Scientist: The target is a bacterial Gp5/Type VI secretion system Vgr protein OB-fold domain-containing protein: MIYHGIFRGICIDNLDPQARGRVLVRVPAVFGGDDASWAMPCRALGMPGAAPPSVGEAVWVMFEGGDPSHPVIMGTYPQ

The starting antibody Fv, with heavy (HC) and light (LC) chains each numbered sequentially, is: VH: EVKLQQSGAELVKPGASVKLSCTASGFSSTDRIYHWVKQRPGQGLEWIGRIDTKEGDTKYDPKFQGKATITVDMYSNIAYLRLTSLTSEDTAVYYCGRWELKKKKYLWGAGTTVTVSS VL: DIELTQSPSSVPVTLGESVSISCRSSTSLVDDNFPSGIYWFLQRPGQSPQLLIYYVSLRQSGVSDRFSGSGSGTDFTLRISRVEAGDFGVYYCLQKNKGPGTFGSGTKLEIK

In silico complex, binder last:
């Protein structure tokens, strides 16, 4: 299945064991239930690195080429 | 304190039904997914199913389909496990579990013993 | 239809030793289009299960760094360094990303 566009997610861990700055996210519309995947951060050009989302924080997620195994955190949103 | 309080022990006859409860207190509420697990005397753990009340869906192990029904009362914050057509194979301790996501802790109830005896 | 095979089924350990517990899946848990993971629980005698590790290698808050998880694909390992008296009990692995959740058969850690 290919997933185009933007999806709602929730941060469930922000301490990447591989030290790659990844964030563990749920994306219920894509992964279902309490399933999660490590997502790469997206950073604006010319901006210093931002702090990762807090655990429990709502996030916007897209997938590289629509591939659900490659999620990218696009930002946060208020709930 | 964050805890899951499970209902008391049940002694029931074969063919009957029972409804077990699991009351959540102190949770921050961003994640309301309840899991139910069975453990027969001297045996390992068996996953029964889970309910995600935010997404409004349930998932069951096929061996418990038709045997178990998981529901939740949103007002009281109580999850339920209903077991039907009880046999001696249903004699077990039943545990409920739920994340307190913001603290990165998974909480288990103390378990409810169900004894099916004639 | 996913089977988790734990080995050994029982392992006697002296306090202060290190031990590894294996969990093998009948199908790959991390190579499909949807992420999956392995959880590790300890059940001490007469107690509820306690989560130790989630998503292969992440420790639950408050779990000692003597516990570490690793693995990928079909092979997953829980390591316990410097075993303490509170570490004895039965260890279970669990997967829940592919179909219904499945517990392994358990590994009993007992004093030698």
């Amino acid at each position: 299945m290919i997933y185009h566009g933007i999806f709602r997610g929730i941060c469930i861990d922000n301490l990447d064991p591989q030290a790659r700055g990844r964030v563990l996210v749920r994306v219920p519309a894509v992964f279902g239930g309490d399933d999660a995947s490590w997502a790469m951060p997206c950073r604006a050009l010319g901006m210093p690195g931002a702090a990762p989302p807090s655990v429990g924080e709502a996030v916007w997620v897209m997938f590289e080429g629509g591939d659900p195994s490659h999620p990218v955190i696009m930002g946060t949103y208020p709930q | 304190e964050v805890k899951l309080q499970q209902s008391g022990a049940e002694l029931v006859k074969p063919g009957a039904s029972v409804k077990l409860s699991c009351t959540a207190s102190g949770f921050s509420s961003t994640d309301r997914i309840y899991h139910w697990v069975k453990q027969r005397p001297g045996q390992g753990l068996e996953w029964i199913g889970r309910i995600d009340t935010k997404e409004g869906d349930t998932k069951y192990d096929p061996k418990f389909q038709g045997k178990a029904t998981i529901t939740v009362d949103m007002y009281s914050n109580i999850a339920y496990l209903r077991l039907t057509s009880l046999t001696s194979e249903d004699t077990a301790v039943y545990y409920c579990g739920r994340w307190e996501l913001k603290k990165k802790k998974y909480l288990w109830g103390a378990g409810t013993t169900v004894t099916v005896s004639s | 239809d996913i089977e988790l095979t734990q080995s050994p089924s029982s392992v006697p350990v002296t306090l202060g030793e290190s031990v590894s517990i294996s969990c093998r899946s009948s199908t790959s848990l991390v190579d499909d289009n949807f992420p999956s993971g392995i959880y590790w629980f300890l059940q001490r005698p007469g107690q509820s299960p306690q989560l130790l590790i989630y998503y292969v290698s992440l420790r639950q808050s408050g779990v000692s760094d003597r516990f570490s998880g690793s693995g990928s694909g079909t092979d997953f390992t829980l390591r316990i360094s410097r075993v303490e008296a509170g570490d004895f009990g039965v260890y279970y692995c669990l997967q829940k990303n592919k179909g219904p959740g499945t517990f392994g058969s358990g590994t009993k850690l007992e004093i030698k």

Colleague: All the complexes are computed models, so every outcome is a prediction rather than a measurement.

Scientist: LC S57, in CDR-L2, only grazes target P17. Does the LC S57N variant hold onto the target as well as the starting design?

Colleague: No, it is predicted to hold on less well, and the start remains our reference. The variant has no reliable pose, and so faint an original contact doesn't explain the loss.

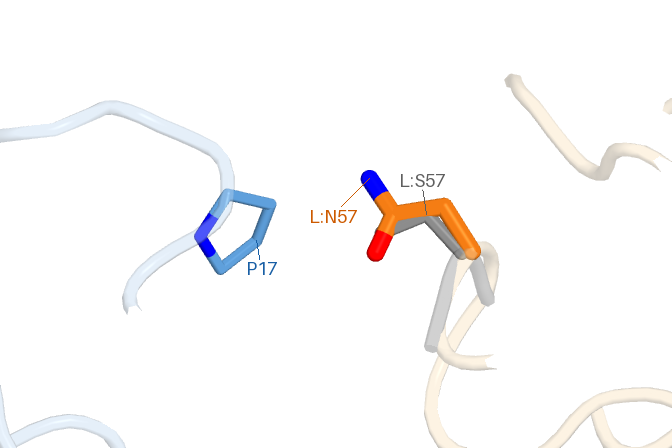
LC S57N near target P17, with the old side chain gray, the new one orange and the target blue. Each close-up shows one of several predicted models, with close polar atoms joined by dashes; the description keeps to bonds found in a majority of the models.

Scientist: HC H35 hydrogen-bonds to target D34. LC Y55 lies against target L24 and A36 and hydrogen-bonds to the backbone of D34 and A36. How would HC H35Y/LC Y55M change engagement?

Colleague: Predicted engagement weakens greatly, and the pose becomes uncertain. Methionine lacks tyrosine's ring and hydroxyl, while tyrosine may be too long to replace the histidine. Either could be responsible.

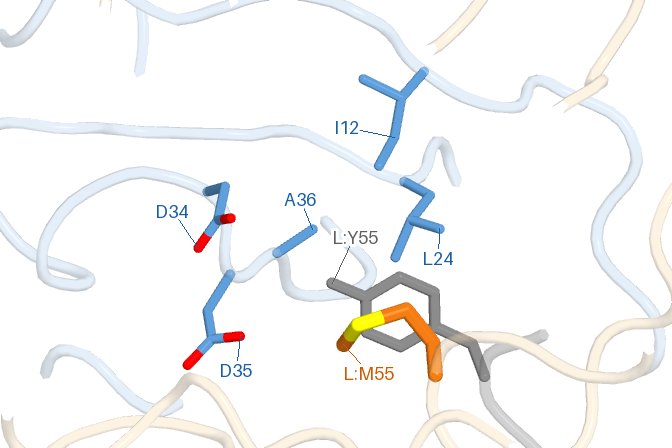
LC Y55M with target L24, D34, D35 and A36.

Scientist: HC W99 brushes target R26, LC F34 rests on target F31, and LC N97 on target D35. Rate HC W99S/LC F34R/LC N97L: helps, hurts, or neutral?

Colleague: It hurts in the prediction, leaving no dependable pose. Two aromatic rings go and a hydrophobic group replaces a polar one beside an aspartate, but their effects can't be separated.

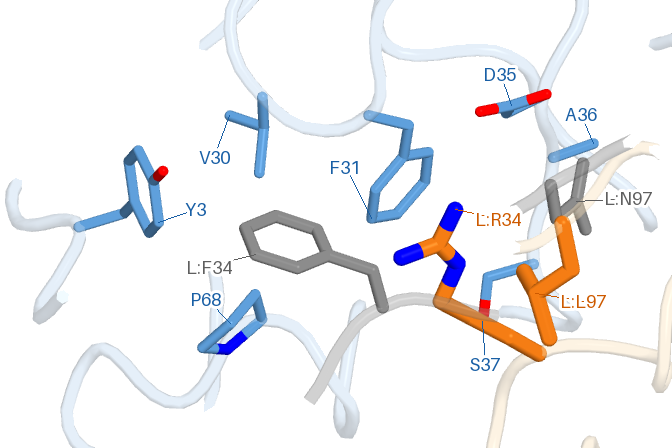
LC F34R/N97L near target F31 and D35, overlaid on the reference pose.

Scientist: HC D31 forms a salt bridge with target R26, and HC L101 sits against target I12, V55 and G56. With LC Y55 changed too, does HC D31N/HC L101G/LC Y55L keep its hold?

Colleague: No, the predicted hold is far weaker, with no clear placement. The variant gives up a charge, a hydrophobic side chain and a hydrogen-bonding ring together, and any of these could matter.

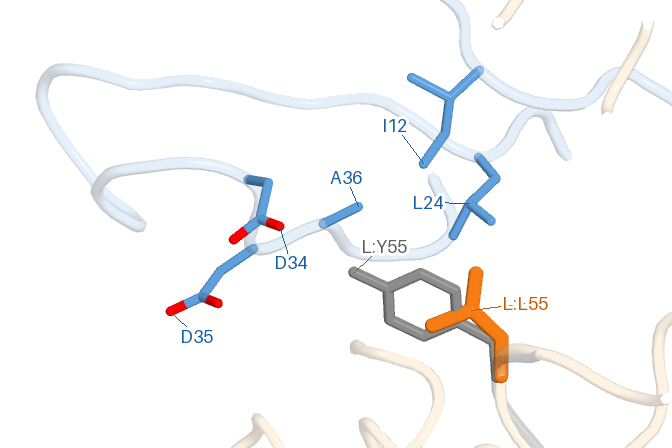
LC Y55L near target L24, D34 and A36, overlaid on the reference pose.

Scientist: HC K104, in CDR-H3, makes a salt bridge with target D13, and LC S57 skims target P17. What would HC K104G/LC S57A do to engagement?

Colleague: It weakens sharply in the model, and the pose is unresolved. Losing the positive charge beside target D13 is a plausible cause, though glycine may also loosen the loop and the alanine may contribute.

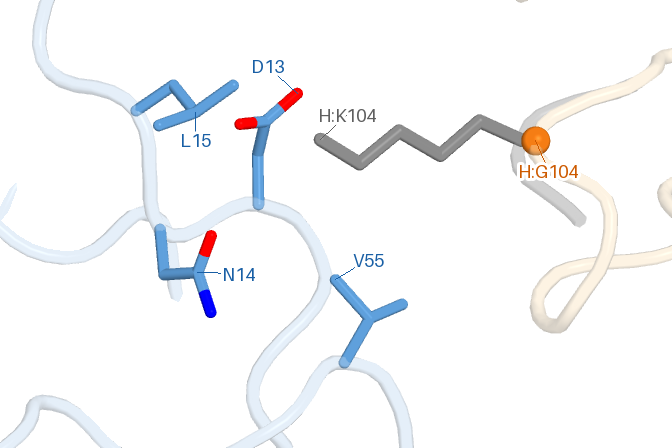
HC K104G near target D13 and V55, overlaid on the reference pose.

Scientist: LC N33, in CDR-L1, lightly touches target D67, P68 and S69. Pair a change there with another at LC S57, beside target P17. How do you rate LC N33K/S57L?

Colleague: Neutral, by prediction, so the reference stays. The lysine settles against target P68 and the leucine against P17, without evident benefit. Since leucine is accommodated here, bulk alone probably doesn't explain the asparagine result.

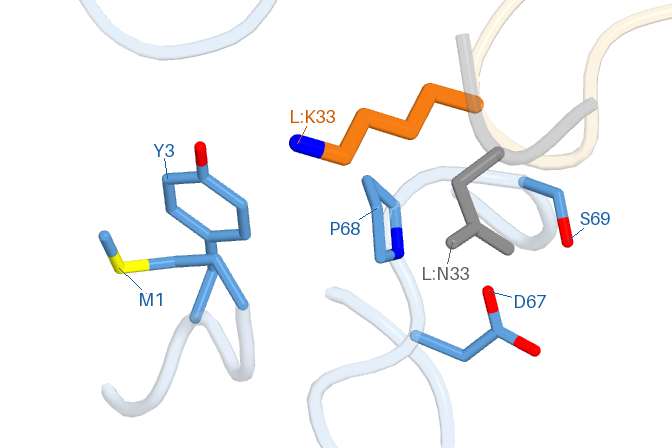
LC N33K with target D67, P68 and S69.

Scientist: HC I33 contacts target D34, HC D52 just reaches target G33, and LC F34 meets target F31. Does HC I33M/HC D52S/LC F34L hold on as well?

Colleague: No, it is expected to hold less well, and its placement is unreliable. Leucine may match target F31 less well than a ring does, but the HC mutations are suspects too.

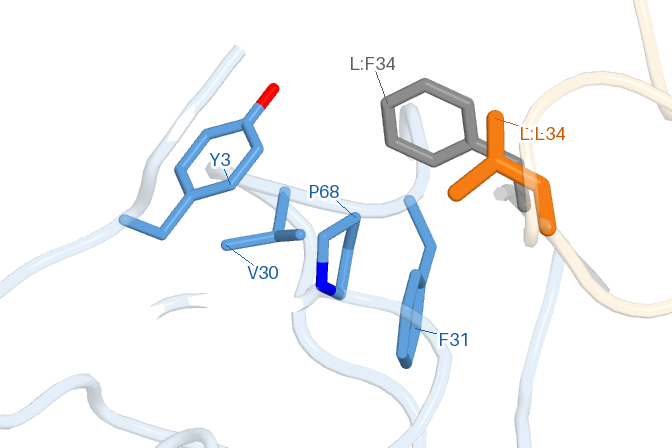
LC F34L with target V30, F31 and P68.

Scientist: Take two of those positions again, HC I33 on target D34 and LC F34 on target F31. How would HC I33Y/LC F34R affect engagement?

Colleague: It strengthens predicted engagement, and this variant becomes the reference. The tyrosine spreads across target R26, G33 and D34 and hydrogen-bonds to the G33 backbone. The arginine lies against target S37, while HC L101 loses target V55.

A ring with a polar tip seems suited to that loop, where glycine leaves the backbone accessible, but the mutations share the credit. The result also shows that LC F34 can be replaced, at least alongside this tyrosine.

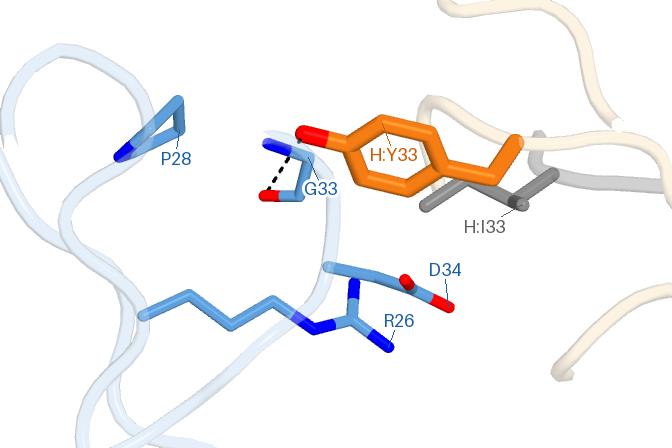
HC I33Y with target R26, P28, G33 and D34.

Scientist: LC G37, in CDR-L1, has no steady contact with the target. Does LC G37R help, hurt or make no difference?

Colleague: It helps in the prediction and joins the reference. The arginine lies along target D35 and hydrogen-bonds to target S37 and the A36 backbone, although LC R34 loses its contact with S37. This gain belongs to a single mutation. A long, positive hydrogen-bond donor probably reaches an acidic loop that glycine cannot.

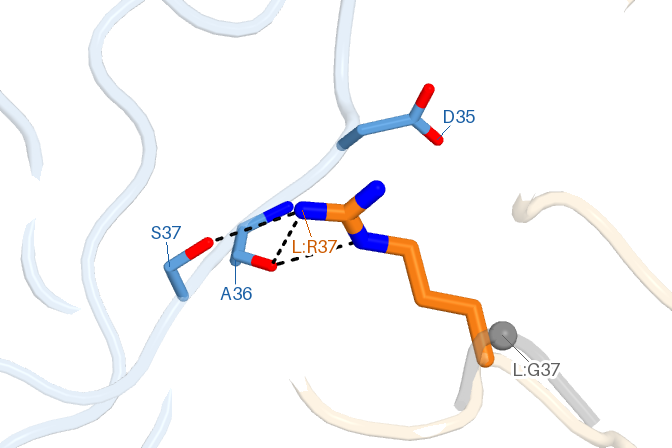
LC G37R with target D35, A36 and S37.

Scientist: LC D32 grazes target H70, and LC L58, in CDR-L2, nestles against target D13, P17 and W38. Does LC D32E/L58Y hold on as well as the new reference?

Colleague: No, the computed hold is much weaker, with no trustworthy pose. Tyrosine may fit poorly where leucine meets the proline and tryptophan, though the longer acid could also be at fault.

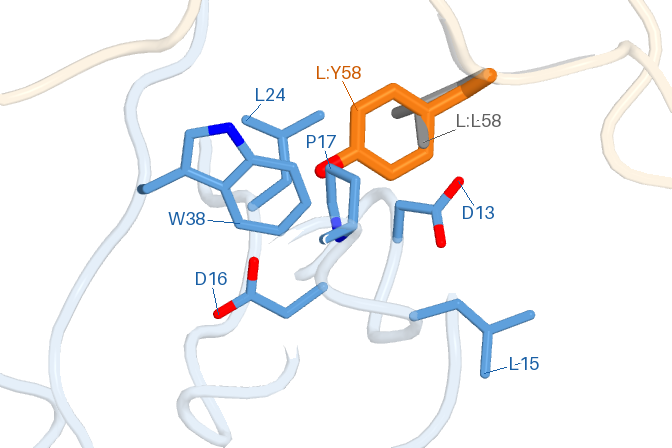
LC L58Y near target D13, P17 and W38, overlaid on the reference pose.

Scientist: HC Y33 covers target R26, G33 and D34, and LC R37 engages target D35, A36 and S37. How would HC Y33L/LC R37S change engagement?

Colleague: Predicted engagement falls steeply. The leucine keeps only target D34, and the serine hardly reaches D35. LC N33 gains hydrogen bonds to target R22 and S37, and LC P35 meets target L24, but LC Y54, Y55 and L58 each lose an interaction. The shorter side chains probably cannot supply the reach and hydrogen bonding of the old ones.

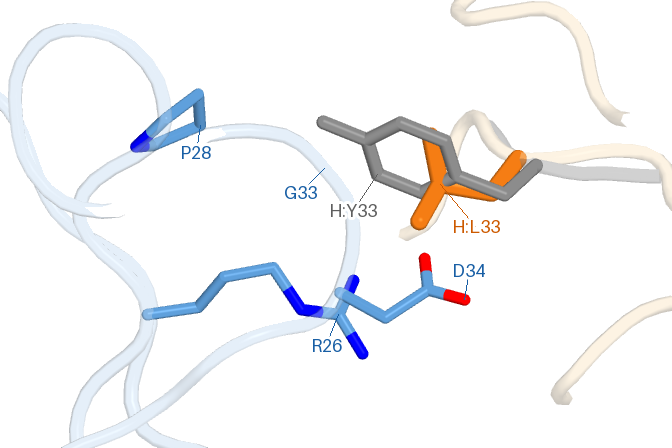
HC Y33L with target R26, G33 and D34.

Scientist: HC R32 brushes target P28, LC D32 brushes target H70, and LC L58 sits on target D13, P17 and W38. What is your rating for HC R32W/LC D32V/LC L58S?

Colleague: It hurts badly in the model, and no pose is convincing. Serine would leave much of the leucine's hydrophobic patch uncovered, but two charges also disappear, so the cause is open.

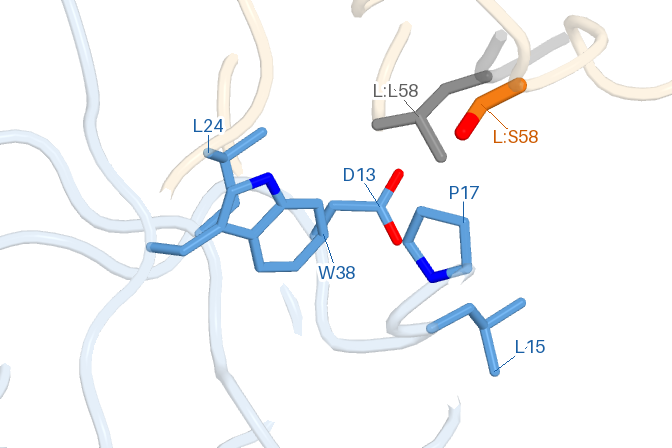
LC L58S near target P17 and W38, overlaid on the reference pose.

Scientist: Now change only HC R32, with its faint touch on target P28. Does HC R32G still hold on as well?

Colleague: No, it is predicted to hold far less well, without a settled pose. The contact is too slight to explain that. The arginine may support the shape of CDR-H1, or its charge may suit this acidic target.

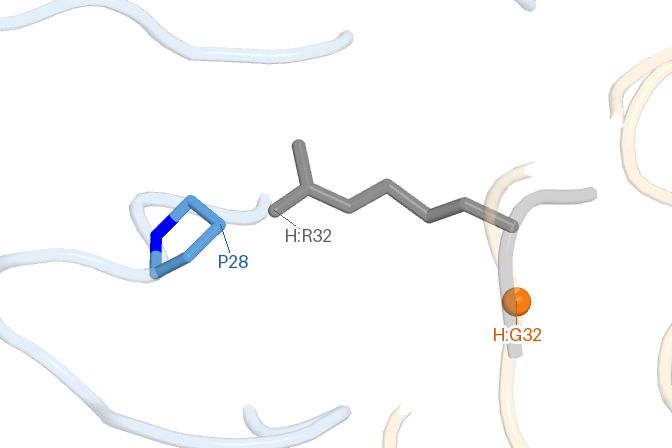
HC R32G beside target P28.

Scientist: HC W99 only skims target R26, as LC D32 does target H70. What happens to engagement with HC W99G/LC D32P?

Colleague: It is expected to weaken greatly, and the placement is doubtful. Again the contacts offer little explanation. Removing a tryptophan could destabilize the base of CDR-H3, and proline could distort CDR-L1.

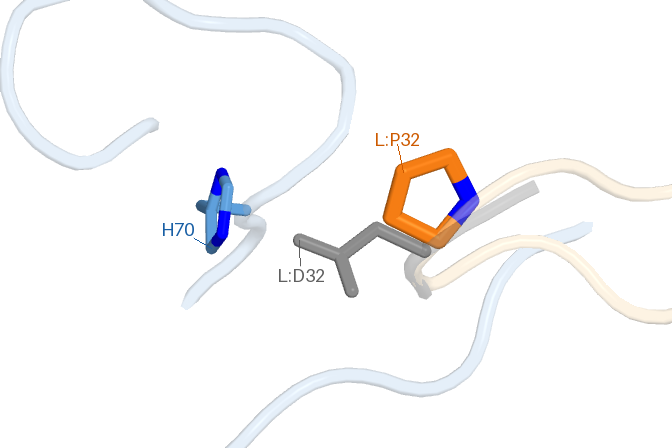
LC D32P beside target H70.

Scientist: HC L101 rests on target I12, LC P35 on target S37 and W38, and LC L58 on target D13, P17 and W38. Is HC L101A/LC P35T/LC L58N helpful, harmful or neutral?

Colleague: Very harmful, by prediction, with no firm pose. Each mutation shrinks a nonpolar contact or makes it more polar, so lost hydrophobic packing is a reasonable guess, though no single position can be blamed.

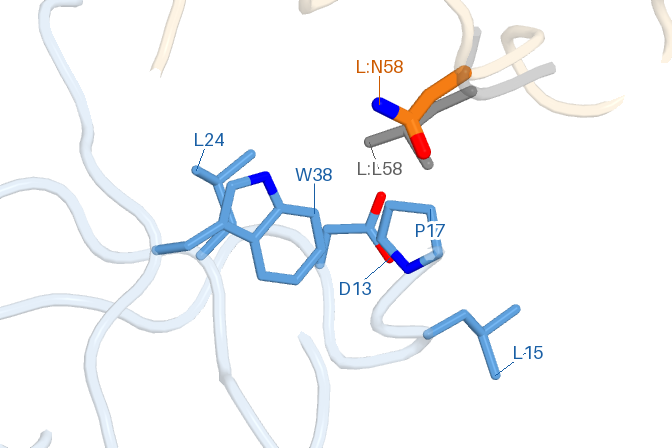
LC L58N with target D13, P17 and W38.

Scientist: HC R50, in CDR-H2, now hardly touches target G33. Does HC R50K hold the target as well?

Colleague: No, its predicted hold is far weaker. The lysine does form a salt bridge with target D34, and LC R34 regains target S37. However, LC K96 loses a salt bridge with target D35, and LC Y54 stops packing against target D13. Arginine's broad, flat head may organize neighboring side chains in a way that charge alone cannot.

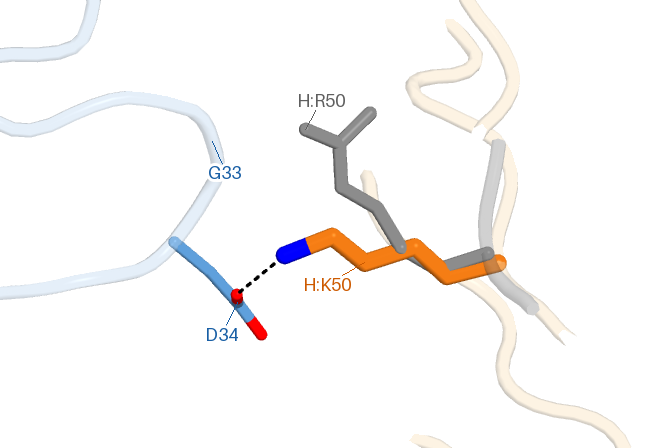
HC R50K with target G33 and D34.

Scientist: HC Y33 spans target R26, G33 and D34, HC K102 grazes target V55, and LC R37 meets target D35 through S37. How would HC Y33D/HC K102R/LC R37S alter engagement?

Colleague: Modelled engagement drops heavily, and the pose is uncertain. Adding an acid near target D34 while removing a base near D35 probably works against that loop. The effect of HC K102R can't be told apart.

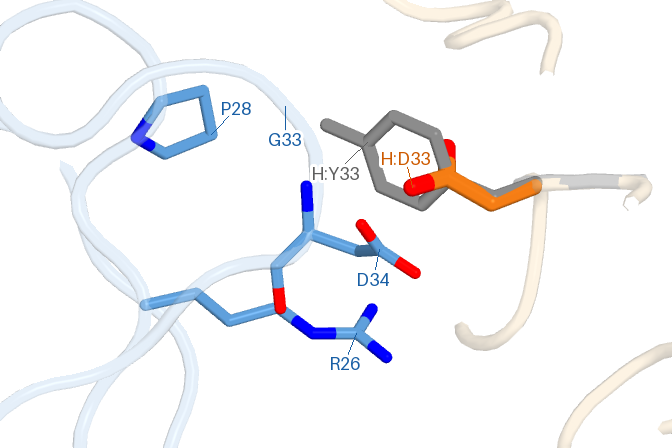
HC Y33D near target R26, G33 and D34, overlaid on the reference pose.

Scientist: HC L101 lies on target I12. HC K104 forms a salt bridge with target D13 and touches V55, while LC D31 has no stable target contact. Rate HC L101I/HC K104R/LC D31R.

Colleague: It helps in the prediction and becomes the reference. The isoleucine contacts both target I10 and I12. HC R104 lies against target D13 and V55, without the lysine's salt bridge, and LC R31 forms one with target D35.

HC R32, LC N33 and LC R34 gain packing on target P28, S69 and F31, respectively. HC Y33 leaves target R26, LC P35 leaves target S37, and LC N33 loses a backbone hydrogen bond with target W38. Reversing a charge near the acidic loop and covering more hydrophobic strand could both help, but neither is tested alone.

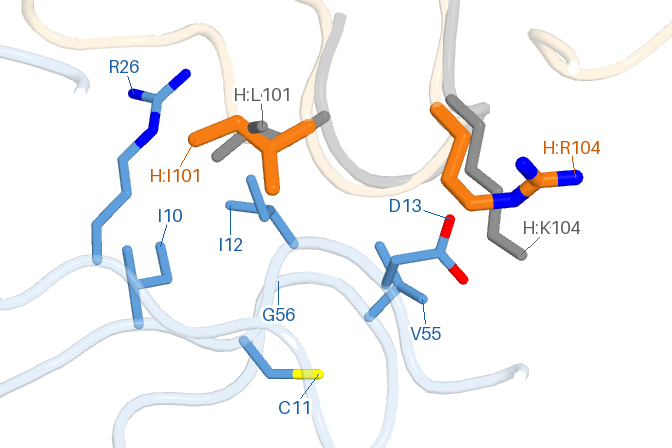
HC L101I/K104R with target I10, I12, D13 and V55.

Scientist: Which design is best overall?

Colleague: That one, which carries HC I33Y/L101I/K104R and LC D31R/F34R/G37R. It is predicted to be far better than the start, with a confidently modelled interface.

Its sequence is: VH: EVKLQQSGAELVKPGASVKLSCTASGFSSTDRYYHWVKQRPGQGLEWIGRIDTKEGDTKYDPKFQGKATITVDMYSNIAYLRLTSLTSEDTAVYYCGRWEIKKRKYLWGAGTTVTVSS VL: DIELTQSPSSVPVTLGESVSISCRSSTSLVRDNRPSRIYWFLQRPGQSPQLLIYYVSLRQSGVSDRFSGSGSGTDFTLRISRVEAGDFGVYYCLQKNKGPGTFGSGTKLEIK

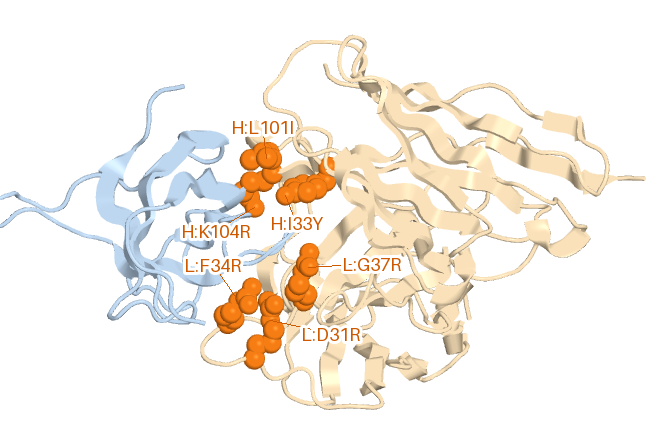
The whole final complex, with the target pale blue, the binder pale orange and side chains that differ from the start as orange spheres.

Scientist: So what does this target want from a binder?

Colleague: The predictions favor positive, hydrogen-bonding side chains around target D34 and D35. In the final model, LC R31 and R34 form salt bridges with D35, LC K96 with D34, and LC R37 with both. LC R37 has the clearest evidence, since it helps on its own. The basic target R26 instead pairs with an acid, HC D31.

They also favor tyrosines that both pack and hydrogen-bond, with HC Y33 at the target G33 backbone and LC Y55 at target L24, D35 and A36. Target D13 takes a hydrogen bond from LC Y54 and packs against the long, basic HC R104. Nonpolar patches suit nonpolar partners: HC I101 on target I10 and I12, LC L58 on target P17 and W38, and LC P35 on W38.

They disfavor shrinking those side chains or placing acids against the acidic loop, though that evidence comes mostly from combined mutations. Avoid also treating a faint contact as a free position: HC R32G, HC R50K and LC S57N each weaken predicted binding on their own.